Designing a minibinder against a Bacillota ribosomal-protein-alanine N-acetyltransferase

A loop tryptophan, flanked by a tyrosine and an aspartate, stands out in this site on ribosomal-protein-alanine N-acetyltransferase from Bacillota. The site also takes in phenylalanines and many acidic side chains. The binder has 65 residues in three helices and a short tail. All structures and binding effects described here are computed predictions, not measurements.

Target sequence: MNGHIKFPNLETDRLILRNVGNADIDFIYRLFSNEKVCEFLYDEELFSTRNDSIEFVECNSKPEEKGYNRWVLVKKDDNQQQIGTCGFDYWDRTNNIAEIGYDLWHEYWGQGYMKEALISAIESGFNNMGLNRINGYVALKNINSVNLLEKLGFKNEGIYRDKHLFRGKYYDHYSFSLLKRDWNQF

Starting binder: EEVSEEDDTLYRALARAYRESYQEARSRQASREELQRLRDDALDAAEANGLDVEEFERYMGLGRF

Predicted complex (target, then binder):
């Protein structure tokens, strides 16, 4: 093998998607300590100290070795503002499946940024990781995320009941999938 | 009340080990029962090291991976 990169940095019309690094610690803390951003993340506690974001960056610092990543979404403007993250987890190399996750700072909602980013991330997952199937799990009340995955062509395969226990309560999630053969070019 | 630096380091080391095991198990499509055993083992390890199990659960929940 010629050292093929599985998680390259990506570029879209308005965004750079680059793997998270130490320069992003303060943004990651701001993003994941925010209750509005994390409202429907029932698999994650809010960050409460800067050390929480340092740990997040360290855990995601070796994507080629570990097989999972987080890209930071950065606007292509003079400020180079970080606005969110997306990436792949739980890569099953035998069956060519991974799970996609994403978060967007709430001031950038409703402007098509996450759809733009996810089109690039999905294309990379199919082409660079060799995925056949991409999974997404979405809390039932997270209507914006449901609409986003449907617009990207994900199929709702049903409800995974009691998927996460969070702060003493169980939460159902929609189980979404996207297959390579159903992926249309945008 | 406040977690010491030494305890914070130990909490994070144990939580990281749990998250890596969970990541690997999920990558193999491990059963819900296996995932529960991994969680239980991590809680047992925290308790064996004298850590507060309720506080450790917060650390276990901090990683996106």
């Amino acid at each position: 093998m010629n050292g093929h990169i599985k998680f390259p940095n990506l570029e879209t019309d308005r965004l750079i998607l680059r793997n998270v690094g130490n320069a992003d610690i303060d943004f990651i803390y701001r993003l994941f300590s925010n209750e509005k951003v994390c409202e429907f993340l029932y698999d994650e506690e809010l960050f409460s100290t800067r050390n929480d974001s340092i740990e997040f960056v360290e855990c995601n610092s070796k994507p080629e070795e570990k097989g999972y990543n987080r890209w930071v979404l950065v606007k292509k403007d003079d400020n180079q503002q970080q606005i969110g993250t997306c990436g792949f987890d739980y890569w099953d190399r035998t069956n060519n499946i991974a799970e996609i996750g994403y978060d967007l700072w709430h001031e950038y909602w409703g402007q098509g940024y996450m759809k733009e980013a996810l089109i690039s991330a999905i294309e990379s997952g199919f082409n660079n990781m060799g995925l056949n199937r991409i999974n997404g799990y979405v809390a039932l009340k997270n209507i914006n995320s449901v609409n986003l995955l449907e617009k990207l062509g994900f199929k709702n395969e049903g409800i995974y009941r009691d998927k996460h226990l969070f702060r003493g309560k169980y939460y159902d999630h929609y189980s979404f999938s996207l297959l390579k053969r159903d992926w249309n070019q945008f | 009340e406040e977690v010491s630096e030494e305890d914070d380091t130990l909490y994070r080391a144990l939580a990281r080990a749990y998250r890596e095991s969970y990541q690997e198990a999920r990558s193999r499509q491990a059963s819900r029962e296996e995932l529960q055993r991994l969680r239980d083992d991590a809680l047992d390890a925290a308790e064996a090291n004298g850590l507060d199990v309720e506080e450790f659960e917060r650390y276990m929940g901090l990683g996106r991976f």

Replacements are always in the binder. Each variant is built on and compared with the baseline, the best design so far.

Q36→R + G61→S ranks far worse than the starting design. Binder Q36, in helix 2, has no stable target contact, while G61, in helix 3, forms a backbone hydrogen bond with target E45. The variant has no reliable pose, and the old contacts do not explain why.

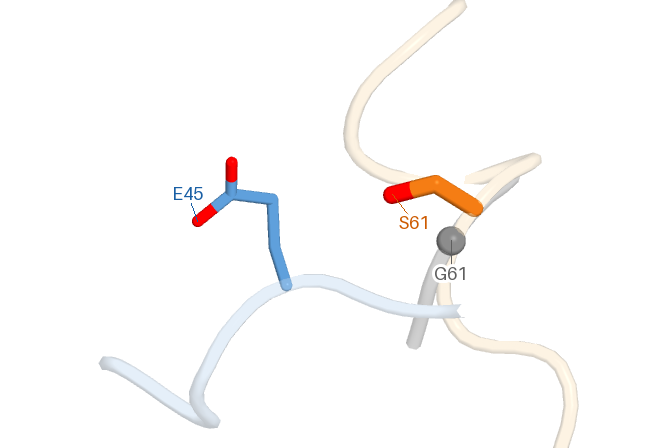
G61→S beside target E45, with the old side chain gray, the new one orange and target residues blue. Only one of the repeated predictions is pictured each time, with dashes for its possible hydrogen bonds; the discussion ignores those that don't recur across predictions.

R64→G is expected to reduce affinity sharply. This tail arginine lies against target F32, E44 and F56 and forms salt bridges with E44 and D103. Glycine has no side chain to do either, and no dependable pose emerges, so the starting design seems to lean on this arginine.

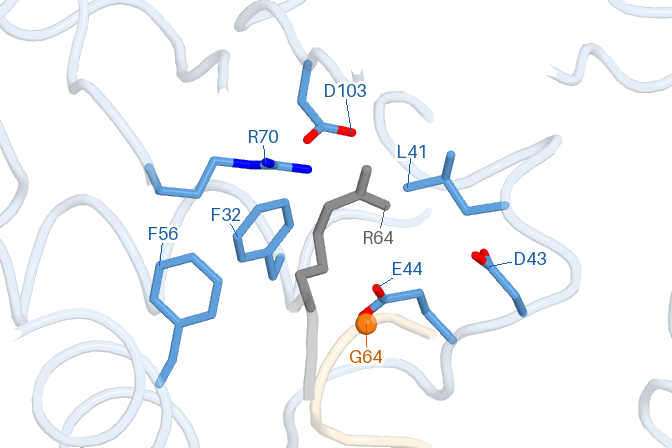
R64→G laid onto the earlier pose, with target F32, E44, F56 and D103.

E20→S + Y59→F + L62→R + R64→D also ranks far worse, with the pose uncertain. Binder Y59 has no regular contact, but E20 pairs with target K66 and L62 rests on target E45, F47 and D52. Aspartate at 64 could be repelled by the acids that arginine engages, though no single replacement can be blamed.

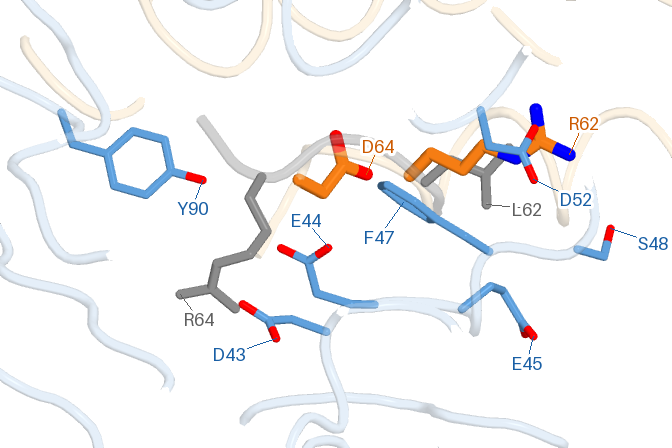
R64→D + L62→R laid onto the earlier pose, with target E44, E45, F47 and D52.

With R19→Y + Y22→I, a large reduction in affinity is expected. In helix 1, R19 forms a salt bridge with target E55 and Y22 leans on target Y90. The variant cannot be placed reliably, and either the lost charge or the lost ring may be responsible.

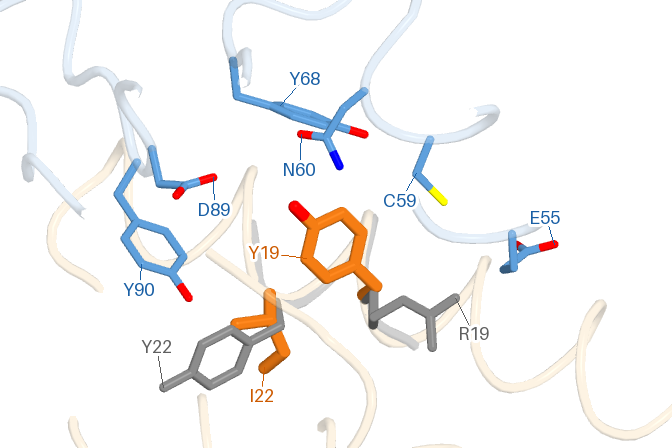
R19→Y + Y22→I with target E55 and Y90.

Q23→R + S27→V + R32→Q + G61→S ranks better and becomes the baseline. Binder R23 keeps glutamine's packing against target Y68 and Y90 and adds a salt bridge with D89. V27 trades serine's hydrogen bond to the target W91 backbone for packing against Y90, W91 and D92. Q32 gives up arginine's hydrogen bonds to target Y160 and D162, while S61 keeps the backbone bond to target E45 and also nestles against it. The new charge pair and packing plausibly help, but the credit is shared.

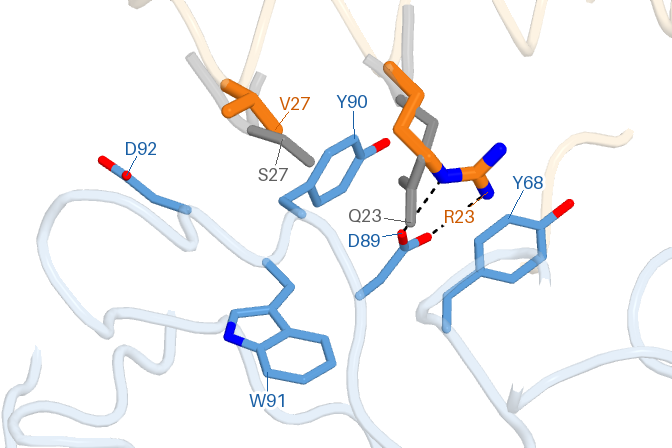
Q23→R + S27→V with target Y68, D89, Y90, W91 and D92.

E20→D + V27→S ranks about level with the baseline, which stays. The shorter D20 loses glutamate's links to target K66 and Y68. S27 returns to the target W91 backbone, and binder R16 and Q29 regain contacts with target E58 and D92. These changes may offset one another.

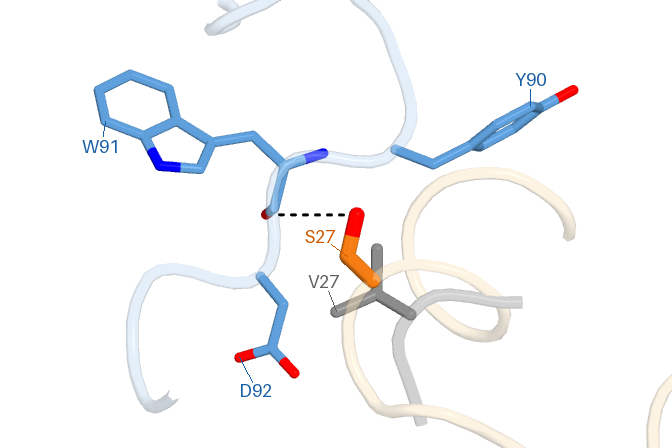
V27→S with target Y90, W91 and D92.

V27→R is expected to reduce affinity. The arginine still touches target W91 and reaches the K66 backbone, but leaves Y90 and D92. A compact side chain, whether valine or serine, appears to suit this spot better than a long, charged one.

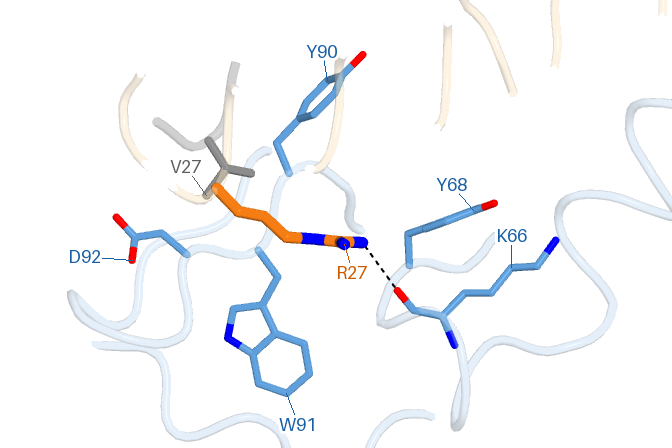
V27→R with target K66, Y90, W91 and D92.

R23→E + S61→K ranks far worse. Binder E23 still lies on target Y68 and Y90 but loses the salt bridge with D89, placing a negative charge near that acid. K61 keeps the backbone bond to target E45 without serine's packing. The charge reversal is a likely cause, though it is not tested alone.

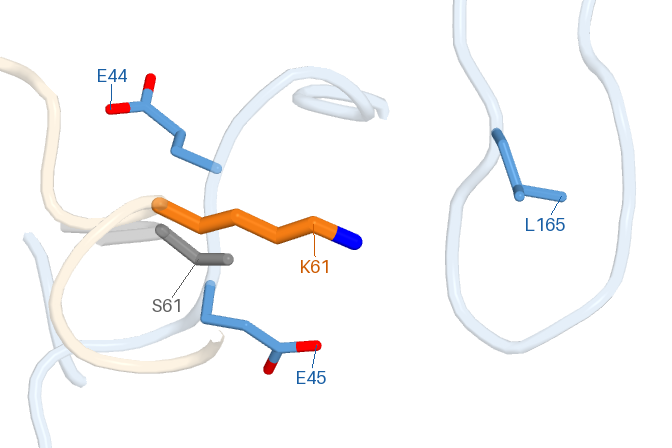
S61→K with target E44, E45 and L165.

A steep reduction in affinity is expected from R12→Y + R58→K. From helices 1 and 3, the original arginines converge on target D52, with R12 also lying along target N51 and E55 and R58 hydrogen bonding to target S48. No reliable pose remains. Tyrosine drops the charge, and lysine may not reproduce arginine's hydrogen bonds.

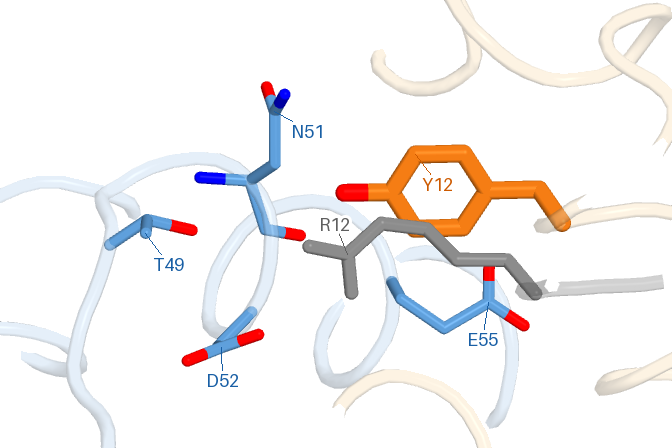
R12→Y with target T49, N51, D52 and E55.

R64→K leaves the ranking about unchanged and is not kept. Lysine preserves the packing against target F32, E44 and F56 and forms salt bridges with E44 and D103. In this pose, either long, positive side chain seems to serve.

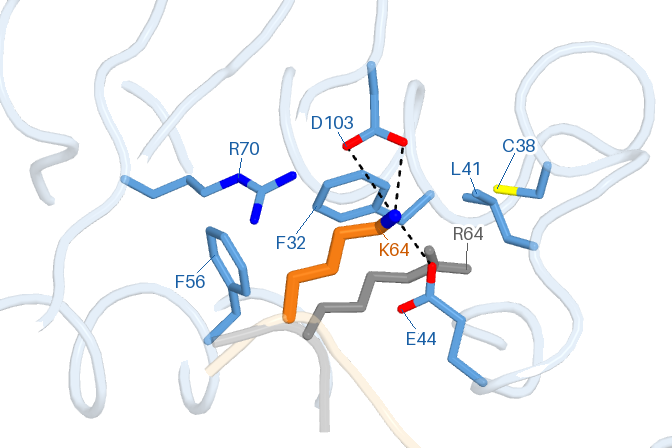
R64→K with target F32, E44, F56 and D103.

R12→T + R23→K ranks far worse and yields no trustworthy pose. Threonine cannot supply the salt bridge to target D52, and lysine may fit differently from arginine among target Y68, D89 and Y90. This variant and the one with tyrosine at 12 both lack R12, which suggests that it matters without isolating it.

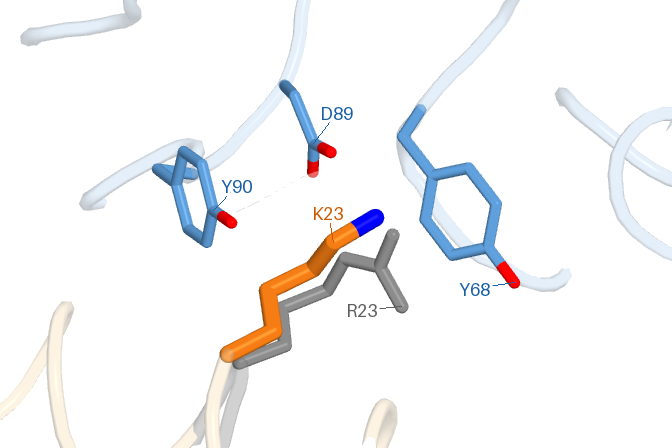
R23→K laid onto the earlier pose, with target Y68, D89 and Y90.

S61→D + F65→L is expected to make little difference to affinity, so the baseline holds. Binder D61 retains serine's contacts with target E45 despite the like charge, consistent with a largely backbone role. At the tail's end, F65 touches target C59, whereas L65 settles on E55 and F56.

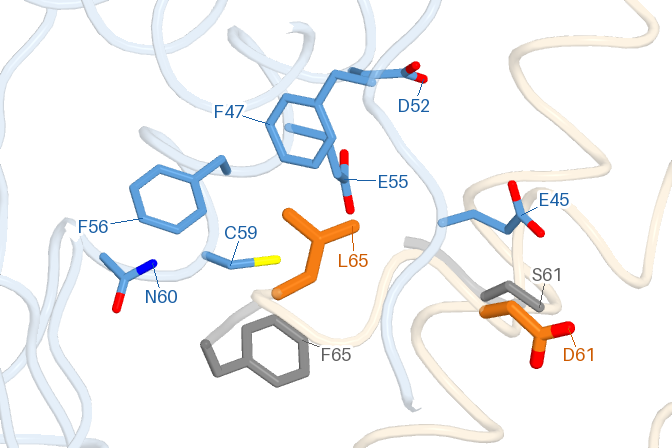
S61→D + F65→L with target E45, E55, F56 and C59.

M60→L is expected to enhance affinity and is carried forward. Neither residue at this helix 3 position contacts the target steadily. Binder R19 regains its salt bridge with target E55, while R64 loses a backbone bond to target E44. Leucine might steady the helix ahead of the tail, but the contacts give no direct explanation.

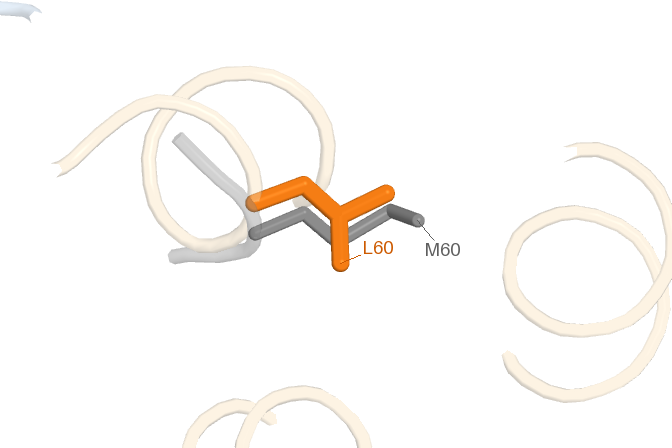
M60→L, with no target residue close enough to draw.

Q36→R ranks about the same as the baseline and is set aside. Like glutamine, arginine here makes no lasting target contact. S61 is already in the baseline, so the replacements that fared badly together in the starting design are compatible in this one.

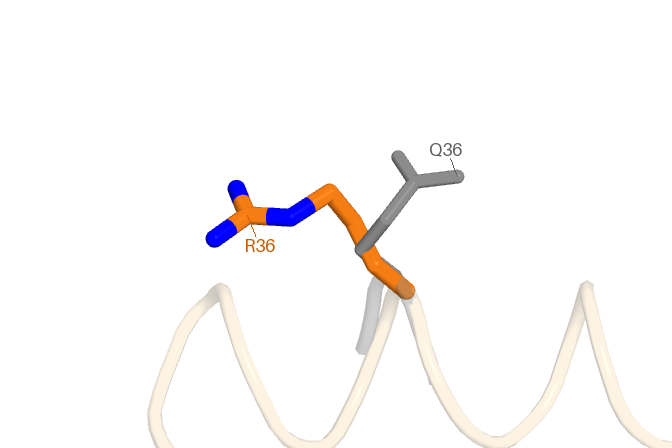
Q36→R, with no target residue near enough to show.

Y22→I + F65→Y ranks far worse, without a dependable pose. Binder Y22 rests on target Y90, and in the current baseline F65 sits among target F47, E55, F56 and C59. An added hydroxyl may suit that mostly nonpolar patch poorly. Isoleucine at 22 also appears in an earlier steep drop, so it is at least as suspect.

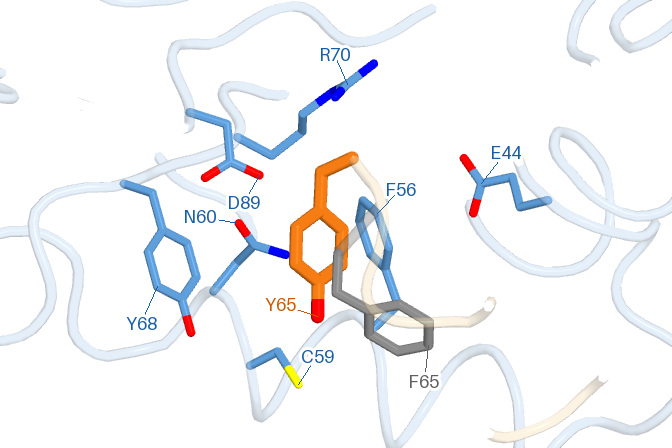
F65→Y with target F56, C59, N60 and Y68.

S21→A + R64→G is expected to enhance affinity, and becomes the baseline. Position 21 has no steady target contact with either residue, though alanine generally favors a helix. Binder R64 by now pairs with target D43, away from its original partners. G64 instead makes a backbone hydrogen bond to target R70, and binder G63 gains one to target E45. Binder R12 and R58 add contacts with target T49 and E45, respectively. R64→G alone was very costly in the starting design; with F65 now seated differently, the tail may no longer need the arginine. The share owed to A21 is unknown.

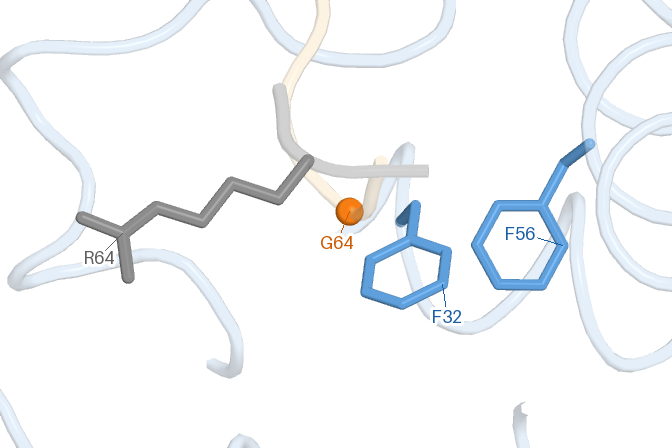
R64→G with the old binder laid onto the new pose, beside target F32 and F56.

F65→I ranks worse and is not kept. Isoleucine touches the same target residues, F47, E55, F56 and C59, but the backbone bonds from binder G63 to target E45 and from G64 to target R70 disappear, with G64 turning to target N60. Since leucine was tolerated in an earlier variant, isoleucine's branching near the backbone may be what disturbs the tail.

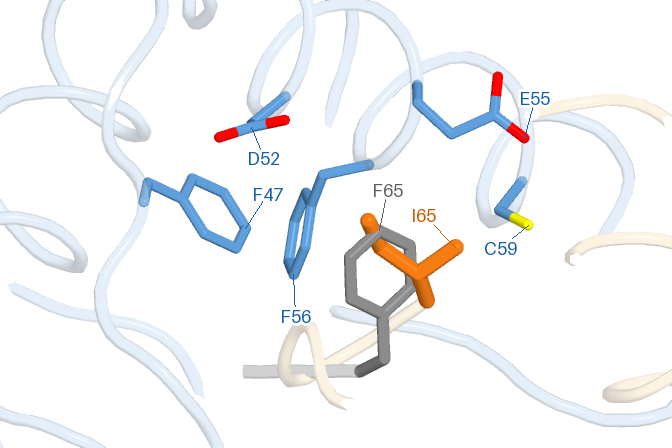
F65→I with target F47, E55, F56 and C59.

The best design carries S21→A + Q23→R + S27→V + R32→Q + M60→L + G61→S + R64→G. It ranks far better than the start, and its interface is predicted with confidence.

Final binder: EEVSEEDDTLYRALARAYREAYREARVRQASQEELQRLRDDALDAAEANGLDVEEFERYLSLGGF

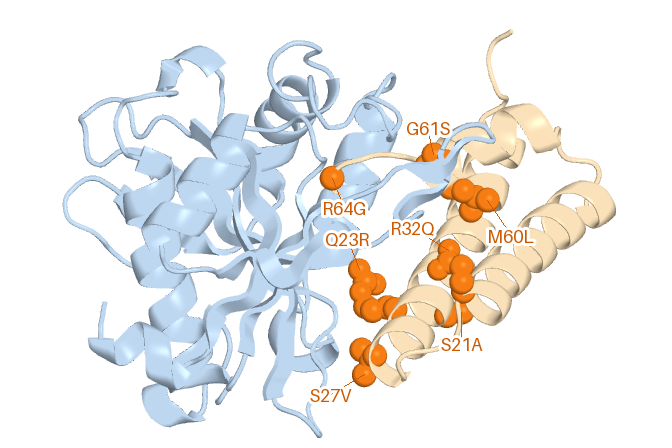
The final complex, with the target pale blue, the binder pale orange and side chains that differ from the start as orange spheres.

The predictions favor a binder that meets this target's acids with arginines: R12 and R58 at target D52, R16 and R19 at E55, R23 at D89 and R26 at E99. Around target Y90 and W91, they favor tyrosine at binder position 22 and a compact residue at 27. Support for individual arginines and for Y22 comes from contacts and combined replacements, so it remains tentative.

At the other end of the binder, the predictions favor L62 against target F47, phenylalanine at 65 against target F47, F56 and C59, and backbone hydrogen bonds from positions 61, 63 and 64 to target E45 and R70. Leucine at 60 is preferred to methionine, apparently indirectly. Position 64 depends on context, with a long positive side chain favored in the early pose and glycine, alongside A21, in the final one. The predictions argue against arginine at 27 and isoleucine at 65 and, less directly, against removing R12 or Y22 or placing an acid at 23.